Our starting design is a helical minibinder of 90 residues, and its target is a VapC family toxin from a type II toxin-antitoxin system of Lichenihabitans. Every structure and binding outcome we discuss comes from computation, and none has been measured.

Here is the target: MKAVLIDTHALAWGLYASRRLSNVARTTIGEAENVFVSPASLYEMAHKVRLGKWPEMAPFLPNLIDELVEQGIEMVQLDAKICVLAGSMAWPHRDPFDRLLATTALSHAVPIVSADSIFDGIVSRIW

And here is the starting binder: MSLEILRRERPSREELREVARELREKAREYVGEAVASAVDEEEVETPEDLLEASERLGEALVEAYRRGANVSPEAFRLARRIARVRKALR

This is the structural model for those sequences.
């Protein structure tokens, strides 16, 4: 058993049971003792739904927090230190959400469950 | 306690009650008696009874969170245990 941070899309795909969640990711999330999610991912989901860019997630937003608690997915703090480190990190990738997630995973010394290979070389990735 | 017993074709009433008791005791320890009281292991006879008790316990945990209860890392691990019990019984 281990602890993992799940990225925004992996969380969403788990919530609406998408086949895009890999079998390795599904098994890893189901078997982990600790599953973490960042508030940055929650903001990203809500933001993209509001902009009309993620209609599949819209039905899940009203009960999102309750569902995370029920599944035992821990909403870790996005503290000021993590934010400063994410903004400063020597990584050319520009996406602020990915930078916050990478820094959060490093802070907790856990791998990230993500389909995005951009994390390779920065934080250990499971997919 | 290992949840593998729940995946057997016919877990015994005693095995089901032992899981229910564990969940109730952990809920009392990590969250509080109000949440723990959602489970009564003496009412558990069948796998469906344990599934229903697990669902009630999960709902009580969510409700405690809504009311502003401090949900500790231990309480999140309990929630994951509850979810695993539900998965093992389906």
């Amino acid at each position: 058993m281990k602890a993992v941070l799940i990225d925004t899309h992996a969380l969403a795909w788990g919530l609406y049971a998408s086949r895009r969640l890999s079998n390795v990711a599904r098994t890893t999330i189901g078997e982990a003792e600790n599953v973490f999610v960042s508030p940055a991912s929650l903001y990203e989901m809500a933001h993209k739904v509001r902009l009309g860019k993620w209609p599949e997630m819209a039905p899940f937003l009203p009960n999102l927090i309750d569902e995370l608690v029920e599944q035992g997915i821990e909403m870790v703090q996005l503290d000021a230190k993590i934010c400063v480190l994410a903004g400063s990190m020597a990584w050319p990738h520009r996406d602020p959400f990915d930078r916050l997630l990478a820094t959060t995973a490093l802070s907790h010394a856990v791998p990230i469950v993500s389909a995005d290979s951009i994390f390779d070389g920065i934080v250990s990735r499971i997919w | 306690m290992s949840l593998e017993i729940l995946r057997r074709e016919r877990p015994s009433r005693e095995e089901l009650r032992e899981v229910a008791r564990e969940l109730r005791e952990k809920a009392r320890e990590y969250v509080g008696e109000a949440v723990a009281s959602a489970v009564d292991e003496e009412e558990v006879e069948t796998p469906e009874d344990l599934l229903e008790a697990s669902e009630r316990l999960g709902e009580a945990l969510v409700e405690a969170y809504r009311r502003g209860a401090n949900v500790s890392p231990e309480a999140f691990r309990l929630a994951r245990r509850i979810a695993r019990v539900r998965k093992a019984l389906r």

The binder meets the target with its fourth and fifth helices. From the fourth, Val62 and Tyr65 rest against the target helix that carries Val69, while Arg66 forms a salt bridge with the target's Asp66. From the fifth, Phe76 lies across target Val69 and the adjoining loop, Arg80 and Arg84 hydrogen-bond to the target's backbone, and Arg86 pairs with its Glu70.

We will compare each design with the best one so far, the incumbent. A substitution is carried forward only when its design takes over that role.

## Design 1: position 80

We begin with tyrosine in place of the binder's Arg80. This arginine hydrogen-bonds to the backbone of target Ile29, Gly30, Ala32 and Gln71, and leans on Val35 and Gly72.

Our model suggests that the substitution severely hinders recognition of the target, and it finds no reliable bound arrangement. Arginine's guanidinium group can donate hydrogen bonds to several carbonyls at once, which tyrosine's lone hydroxyl probably cannot match.

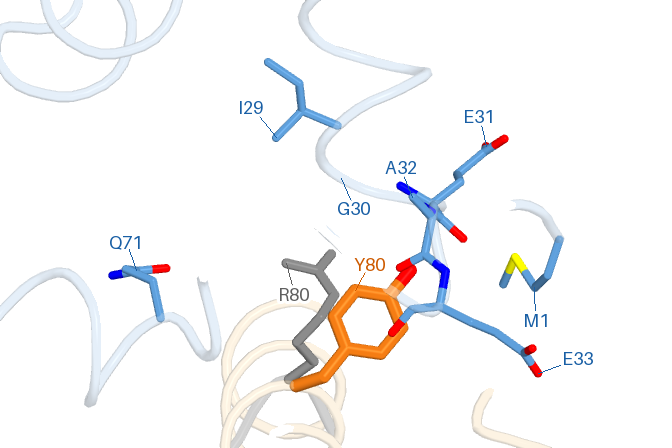
Tyrosine in place of Arg80 is overlaid on the earlier pose near target Ile29, Gly30, Ala32 and Gln71, with the old side chain gray, the new one orange and the target blue. Only one of the repeated predictions is pictured each time, with dashes for its possible hydrogen bonds; only those that persist from model to model count as bonds in the text.

## Design 2: positions 80 and 83

Now we pair that tyrosine with histidine in place of the binder's Ala83, which only grazes target Gln71.

With both in place, predicted binding is far weaker than for the incumbent. Again the complex is uncertain. The tyrosine alone was enough to do that, so we learn little about histidine.

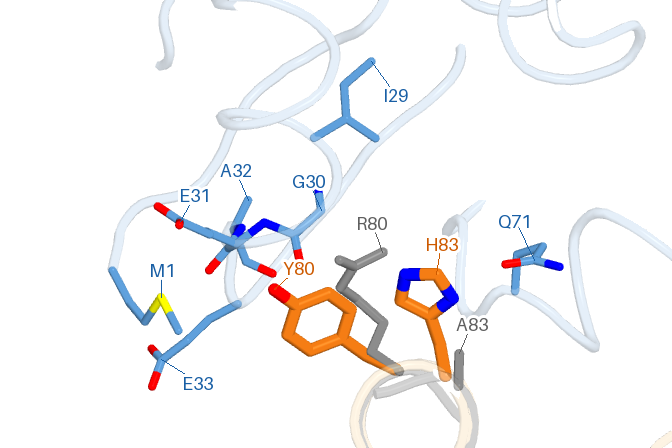
Tyrosine in place of Arg80 and histidine in place of Ala83 are overlaid on the earlier pose near target Ile29 to Glu33 and Gln71.

## Design 3: position 85

Next comes alanine in place of Val85, a residue of the binder's fifth helix with no lasting hold on the target.

The substitution is predicted to be about neutral for binding, and the incumbent stays. Alanine makes no regular contact either, which probably explains the tolerance. Elsewhere, binder Leu61 and Pro73 come to touch target Val69 and Glu74, respectively, without evident benefit.

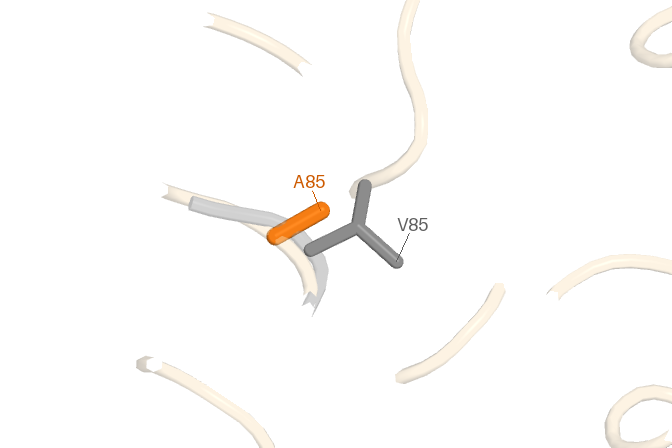
Alanine in place of Val85 is shown, with no target residue close enough to draw.

## Design 4: positions 62 and 76

Here the binder has aspartate in place of Val62 and glycine in place of Phe76. The valine sits against target Asp66, Val69 and Glu70, and the phenylalanine covers target Val69 and Gly72 through Met75.

This design is predicted to lower affinity sharply, and it cannot be placed on the target with confidence. Aspartate brings negative charge toward acidic neighbors, while glycine removes a broad ring and may loosen the helix. Either could be responsible.

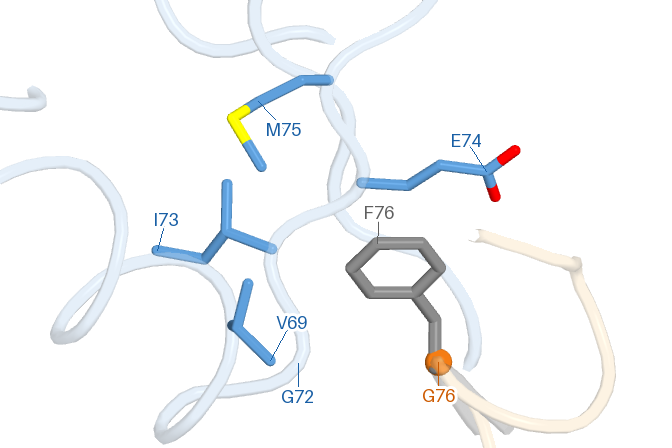
Glycine in place of Phe76 is overlaid on the earlier pose beside target Val69 and Gly72 through Met75.

## Design 5: position 84

Consider aspartate in place of the binder's Arg84, which hydrogen-bonds to the backbone of target Glu31 and Ala32.

The model suggests that this hinders recognition of the target. The aspartate makes no sustained contact, and binder Arg80 loses its bond to target Gln71, although binder Arg77 now touches target Glu33. A short, negative side chain seems poorly suited to a patch of backbone carbonyls and glutamates.

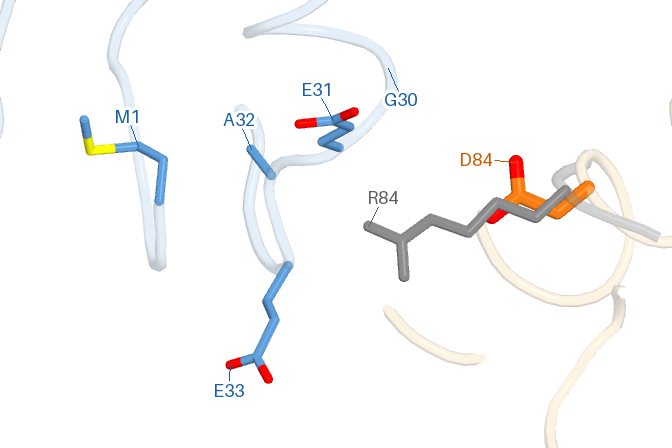
Aspartate in place of Arg84 is shown near target Gly30, Glu31, Ala32 and Glu33.

## Design 6: position 83

Let us put phenylalanine in place of the binder's Ala83, the small residue just within reach of target Gln71.

With phenylalanine in place, predicted binding is far stronger, and this design becomes the incumbent. The ring settles against Gln71, and binder Arg80 adds a contact with target Glu33. Glutamine is polar, but its methylenes and flat amide offer a surface for a ring, so phenylalanine probably fills space that alanine left open.

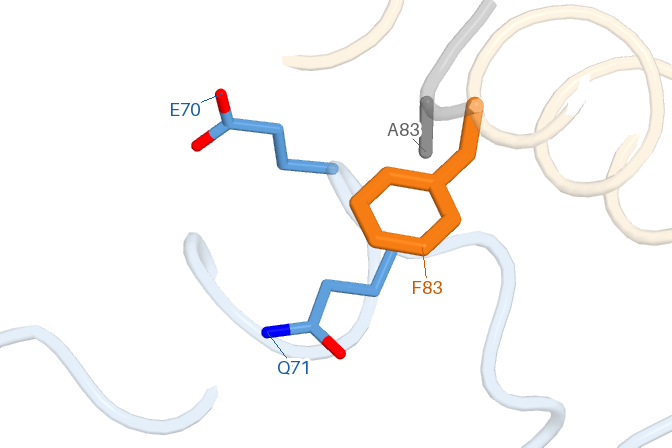
Phenylalanine in place of Ala83 is shown beside target Glu70 and Gln71.

## Design 7: position 76

With Phe83 carried forward, we try tryptophan in place of the binder's Phe76, the ring over target Val69 and Gly72 through Met75.

Tryptophan is predicted to be roughly neutral for binding, so the incumbent keeps phenylalanine. The larger ring touches the same residues, suggesting that either aromatic can cover this surface.

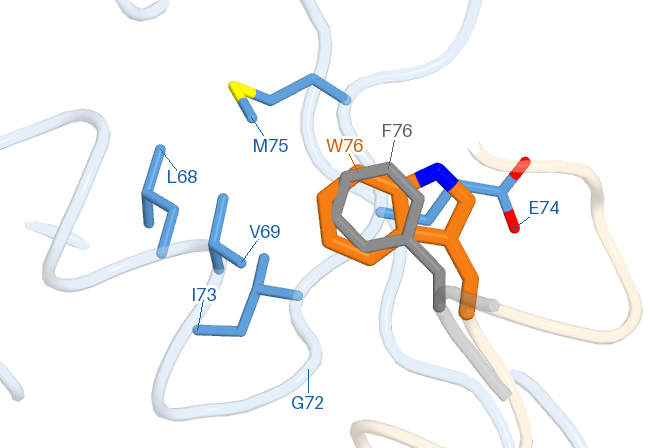
Tryptophan in place of Phe76 is shown against target Leu68, Val69 and Gly72 through Met75.

## Design 8: positions 31 and 66

Now the binder has glycine in place of Val31 and glutamate in place of Arg66. The valine, in the second helix, has no regular target contact, while the arginine forms the salt bridge with target Asp66.

The pair is predicted to be strongly affinity-lowering. Glutamate puts a negative charge beside Asp66, and binder Arg77 and Arg80 lose contact with target Asn34 and Glu33, respectively, though binder Arg84 gains one with target Glu31. Repulsion is a plausible cause, but the glycine, still out of contact, could also destabilize its helix.

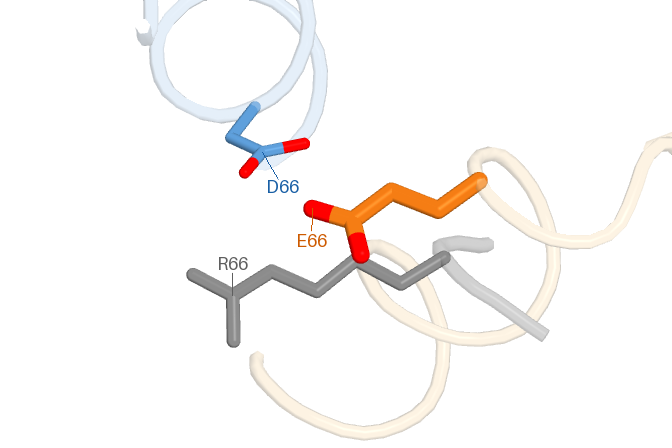
Glutamate in place of Arg66 is shown next to target Asp66.

## Design 9: position 80

What about lysine in place of the binder's Arg80, with its backbone bonds to target Ile29, Gly30, Ala32 and Gln71?

Our model suggests that lysine greatly hinders recognition of the target, leaving the binder's placement in doubt. Lysine keeps the positive charge, so the site seems to need more than that: probably the reach and flat array of donors that arginine offers.

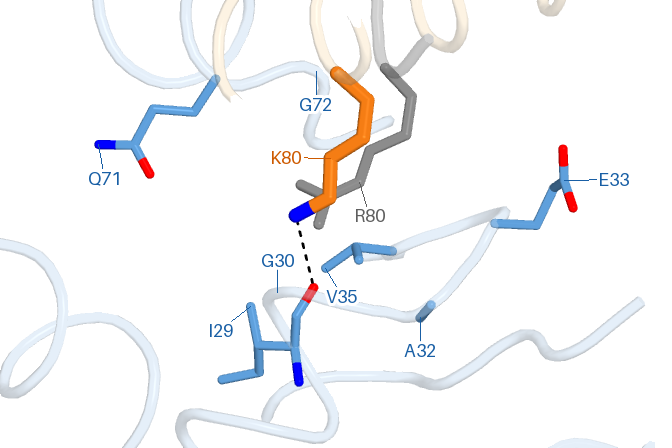
Lysine in place of Arg80 is shown among target Ile29, Gly30, Ala32, Val35, Gln71 and Gly72.

## Design 10: positions 62 and 65

On the binder's fourth helix, we put alanine in place of Val62 and tryptophan in place of Tyr65. The valine touches target Asp66, Val69 and Glu70, and the tyrosine touches target Ile65 and Val69.

With these in place, binding is expected to be much weaker than for the incumbent. Alanine falls out of contact, tryptophan keeps only Val69, and the salt bridge from binder Arg66 to target Asp66 disappears. The two helices appear to fit less closely, though we cannot apportion the loss between the substitutions.

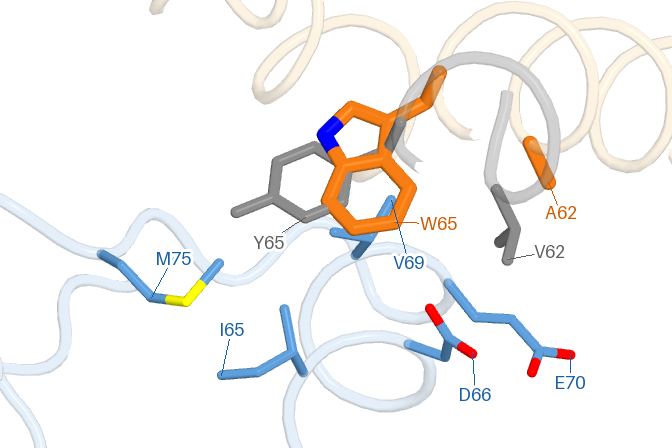
Tryptophan in place of Tyr65 and alanine in place of Val62 are shown facing target Ile65, Asp66, Val69, Glu70 and Met75.

## Design 11: position 76

Next is glutamate in place of the binder's Phe76, which spans target Val69 and the neighboring loop.

Glutamate is predicted to be highly unfavorable for binding, and no dependable complex emerges. It likely fails to cover the largely nonpolar surface that both aromatics cover, and it would bring negative charge near target Glu74.

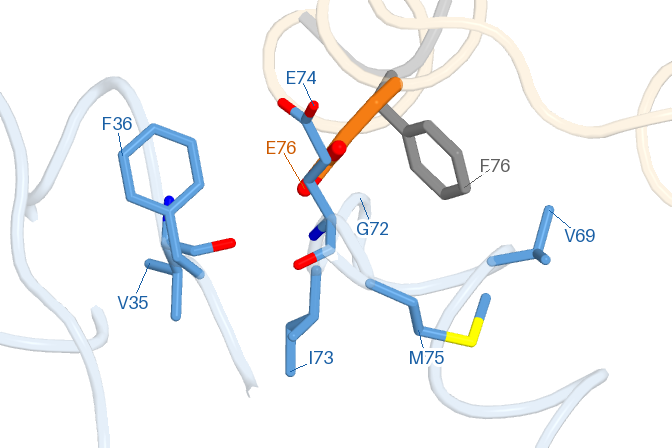
Glutamate in place of Phe76 is overlaid on the earlier pose near target Val35, Val69 and Gly72 through Met75.

## Design 12: position 84

We turn to lysine in place of the binder's Arg84, which in the current incumbent only brushes target Gly30 through Glu33.

This design is predicted to preserve affinity, and the incumbent stays. Lysine lies against target Glu31 and hydrogen-bonds to its backbone, while binder Arg80 loses contact with target Glu33. Taken with the aspartate result, this suggests that a long, positive side chain suits the position, and either kind will do.

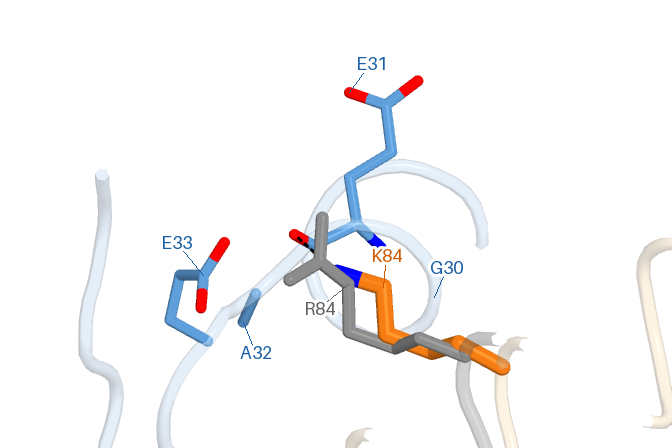
Lysine in place of Arg84 is shown beside target Gly30 through Glu33.

## Design 13: positions 79 and 80

Here we combine valine in place of the binder's Ala79 with lysine in place of its Arg80. The alanine lightly touches target Val69, Glu70 and Gly72, and the arginine makes the backbone bonds we have been following.

The model suggests that the pair badly hinders recognition, with no trustworthy bound structure. Lysine alone did the same, so all we can say of valine is that it offers no rescue.

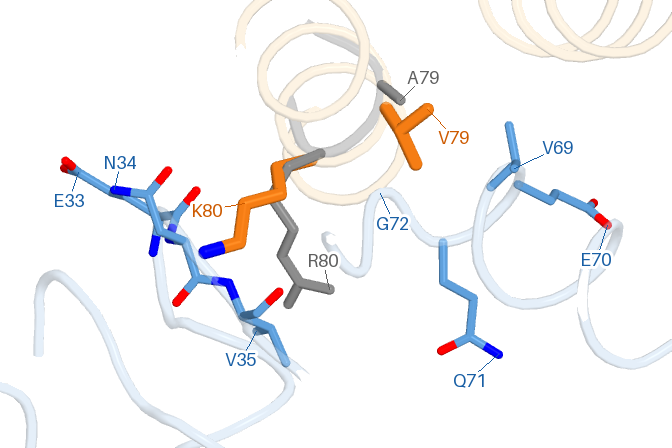
Lysine in place of Arg80 and valine in place of Ala79 are overlaid on the earlier pose near target Val35 and Val69 through Gly72.

## Design 14: position 71

Now take leucine in place of Val71, a binder loop residue that makes no consistent contact with the target.

With leucine in place, predicted binding is stronger, and we have a new incumbent. Leucine just reaches target Val69. Its extra length may help close the edge of that nonpolar patch, but so light a contact does not fully explain the gain.

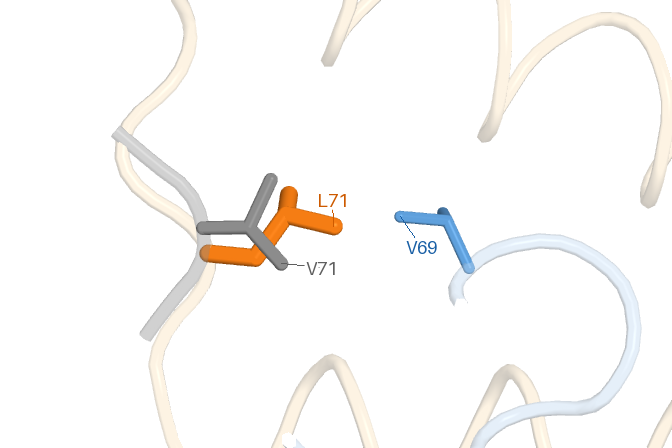
Leucine in place of Val71 is shown near target Val69.

## Design 15: position 80

On the binder carrying Leu71 and Phe83, we again put lysine in place of Arg80. Here the arginine bonds to the backbone of target Ile29, Ala32 and Gln71, and rests against Glu33, Val35 and Gly72.

Lysine is predicted to be very unfavorable for binding. The binder shifts, the lysine merely skims the site, and binder Arg66 and Phe76 lose close contact with target Asp66 and Met75, respectively. Arginine's hydrogen bonds may therefore help hold the whole interface in register.

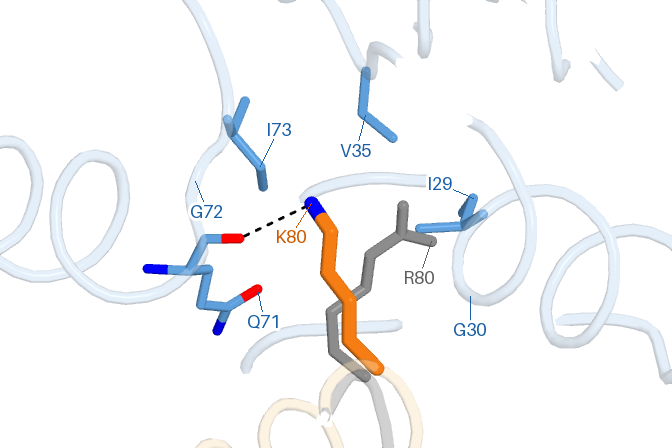
Lysine in place of Arg80 is shown near target Ile29, Gly30, Val35, Gln71 and Gly72, with the old binder overlaid on the new pose.

## Design 16: positions 76 and 86

This binder has tryptophan in place of Phe76 and lysine in place of Arg86. The phenylalanine covers target Val69 and Gly72 through Met75, and the arginine forms a salt bridge with target Glu70.

The combination is predicted to enhance affinity, and it becomes the incumbent. Both new residues keep the old partners, so the contacts do not explain the gain. Tryptophan alone was neutral in an earlier background, and this lysine has not been tried alone, so we credit only the pair.

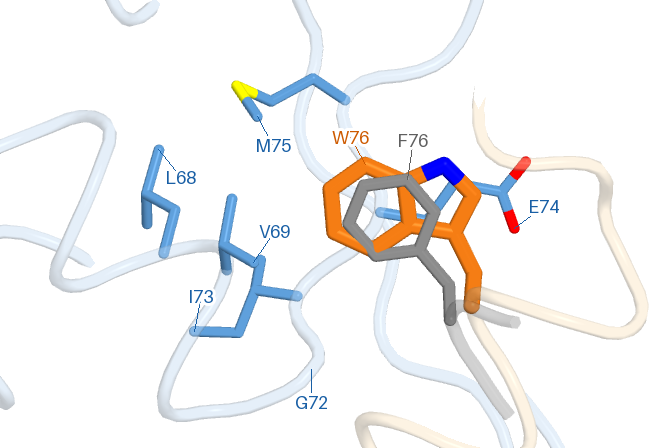
Tryptophan in place of Phe76 is shown against target Leu68, Val69 and Gly72 through Met75.

## Design 17: position 80

Consider phenylalanine in place of the binder's Arg80, which still bonds to the backbone of target Ile29, Ala32 and Gln71.

Our model suggests that this strongly hinders recognition of the target. The ring keeps contact with target Val35 and Gly72, but it has no hydrogen-bond donors. Binder Arg84 gains a bond to the backbone of target Ala32, apparently too little to compensate.

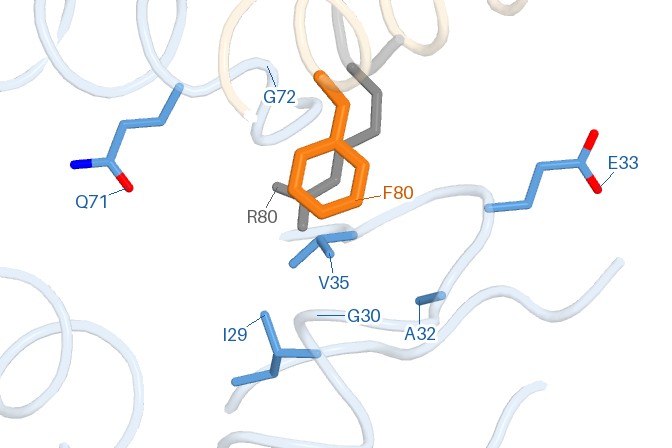
Phenylalanine in place of Arg80 is shown among target Ile29, Ala32, Val35, Gln71 and Gly72.

## What this target wants

Our best design overall is design 16, which carries Leu71, Trp76, Phe83 and Lys86. It is predicted to bind far better than the starting design, through a confidently modelled interface.

Here is its sequence: MSLEILRRERPSREELREVARELREKAREYVGEAVASAVDEEEVETPEDLLEASERLGEALVEAYRRGANLSPEAWRLARRIFRVKKALR

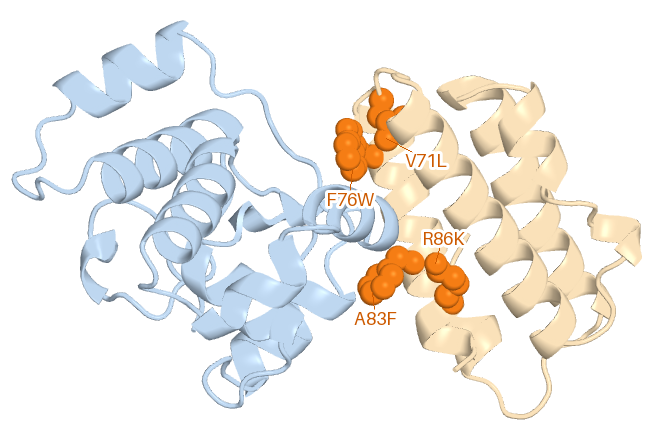
The whole final complex is shown with the target pale blue, the binder pale orange and the side chains that differ from the start as orange spheres.

Above all, the predictions favor arginine at binder position 80, bonding to the backbone of target Ile29, Ala32 and Gln71. They favor a large aromatic at binder position 76, over target Val69 and the adjoining loop, and phenylalanine at 83, against target Gln71. Leucine is preferred to valine at binder position 71. The binder's Val62 and Tyr65 complete the cover around target Val69 and appear worth keeping, although they were never changed singly.

Around that core, the predictions favor positive side chains facing the target's acidic ones. In the final model, binder Arg66 pairs with target Asp66, binder Arg77 with target Glu33, and binder Lys86 with target Glu70. Binder position 84 accepts arginine or lysine.

The predictions argue against replacing the binder's Arg80, even with lysine, and against giving up the ring at 76. They also disfavor acidic residues on this face of the binder, directly at 76 and 84, and less certainly at 62 and 66, where other substitutions came along with them.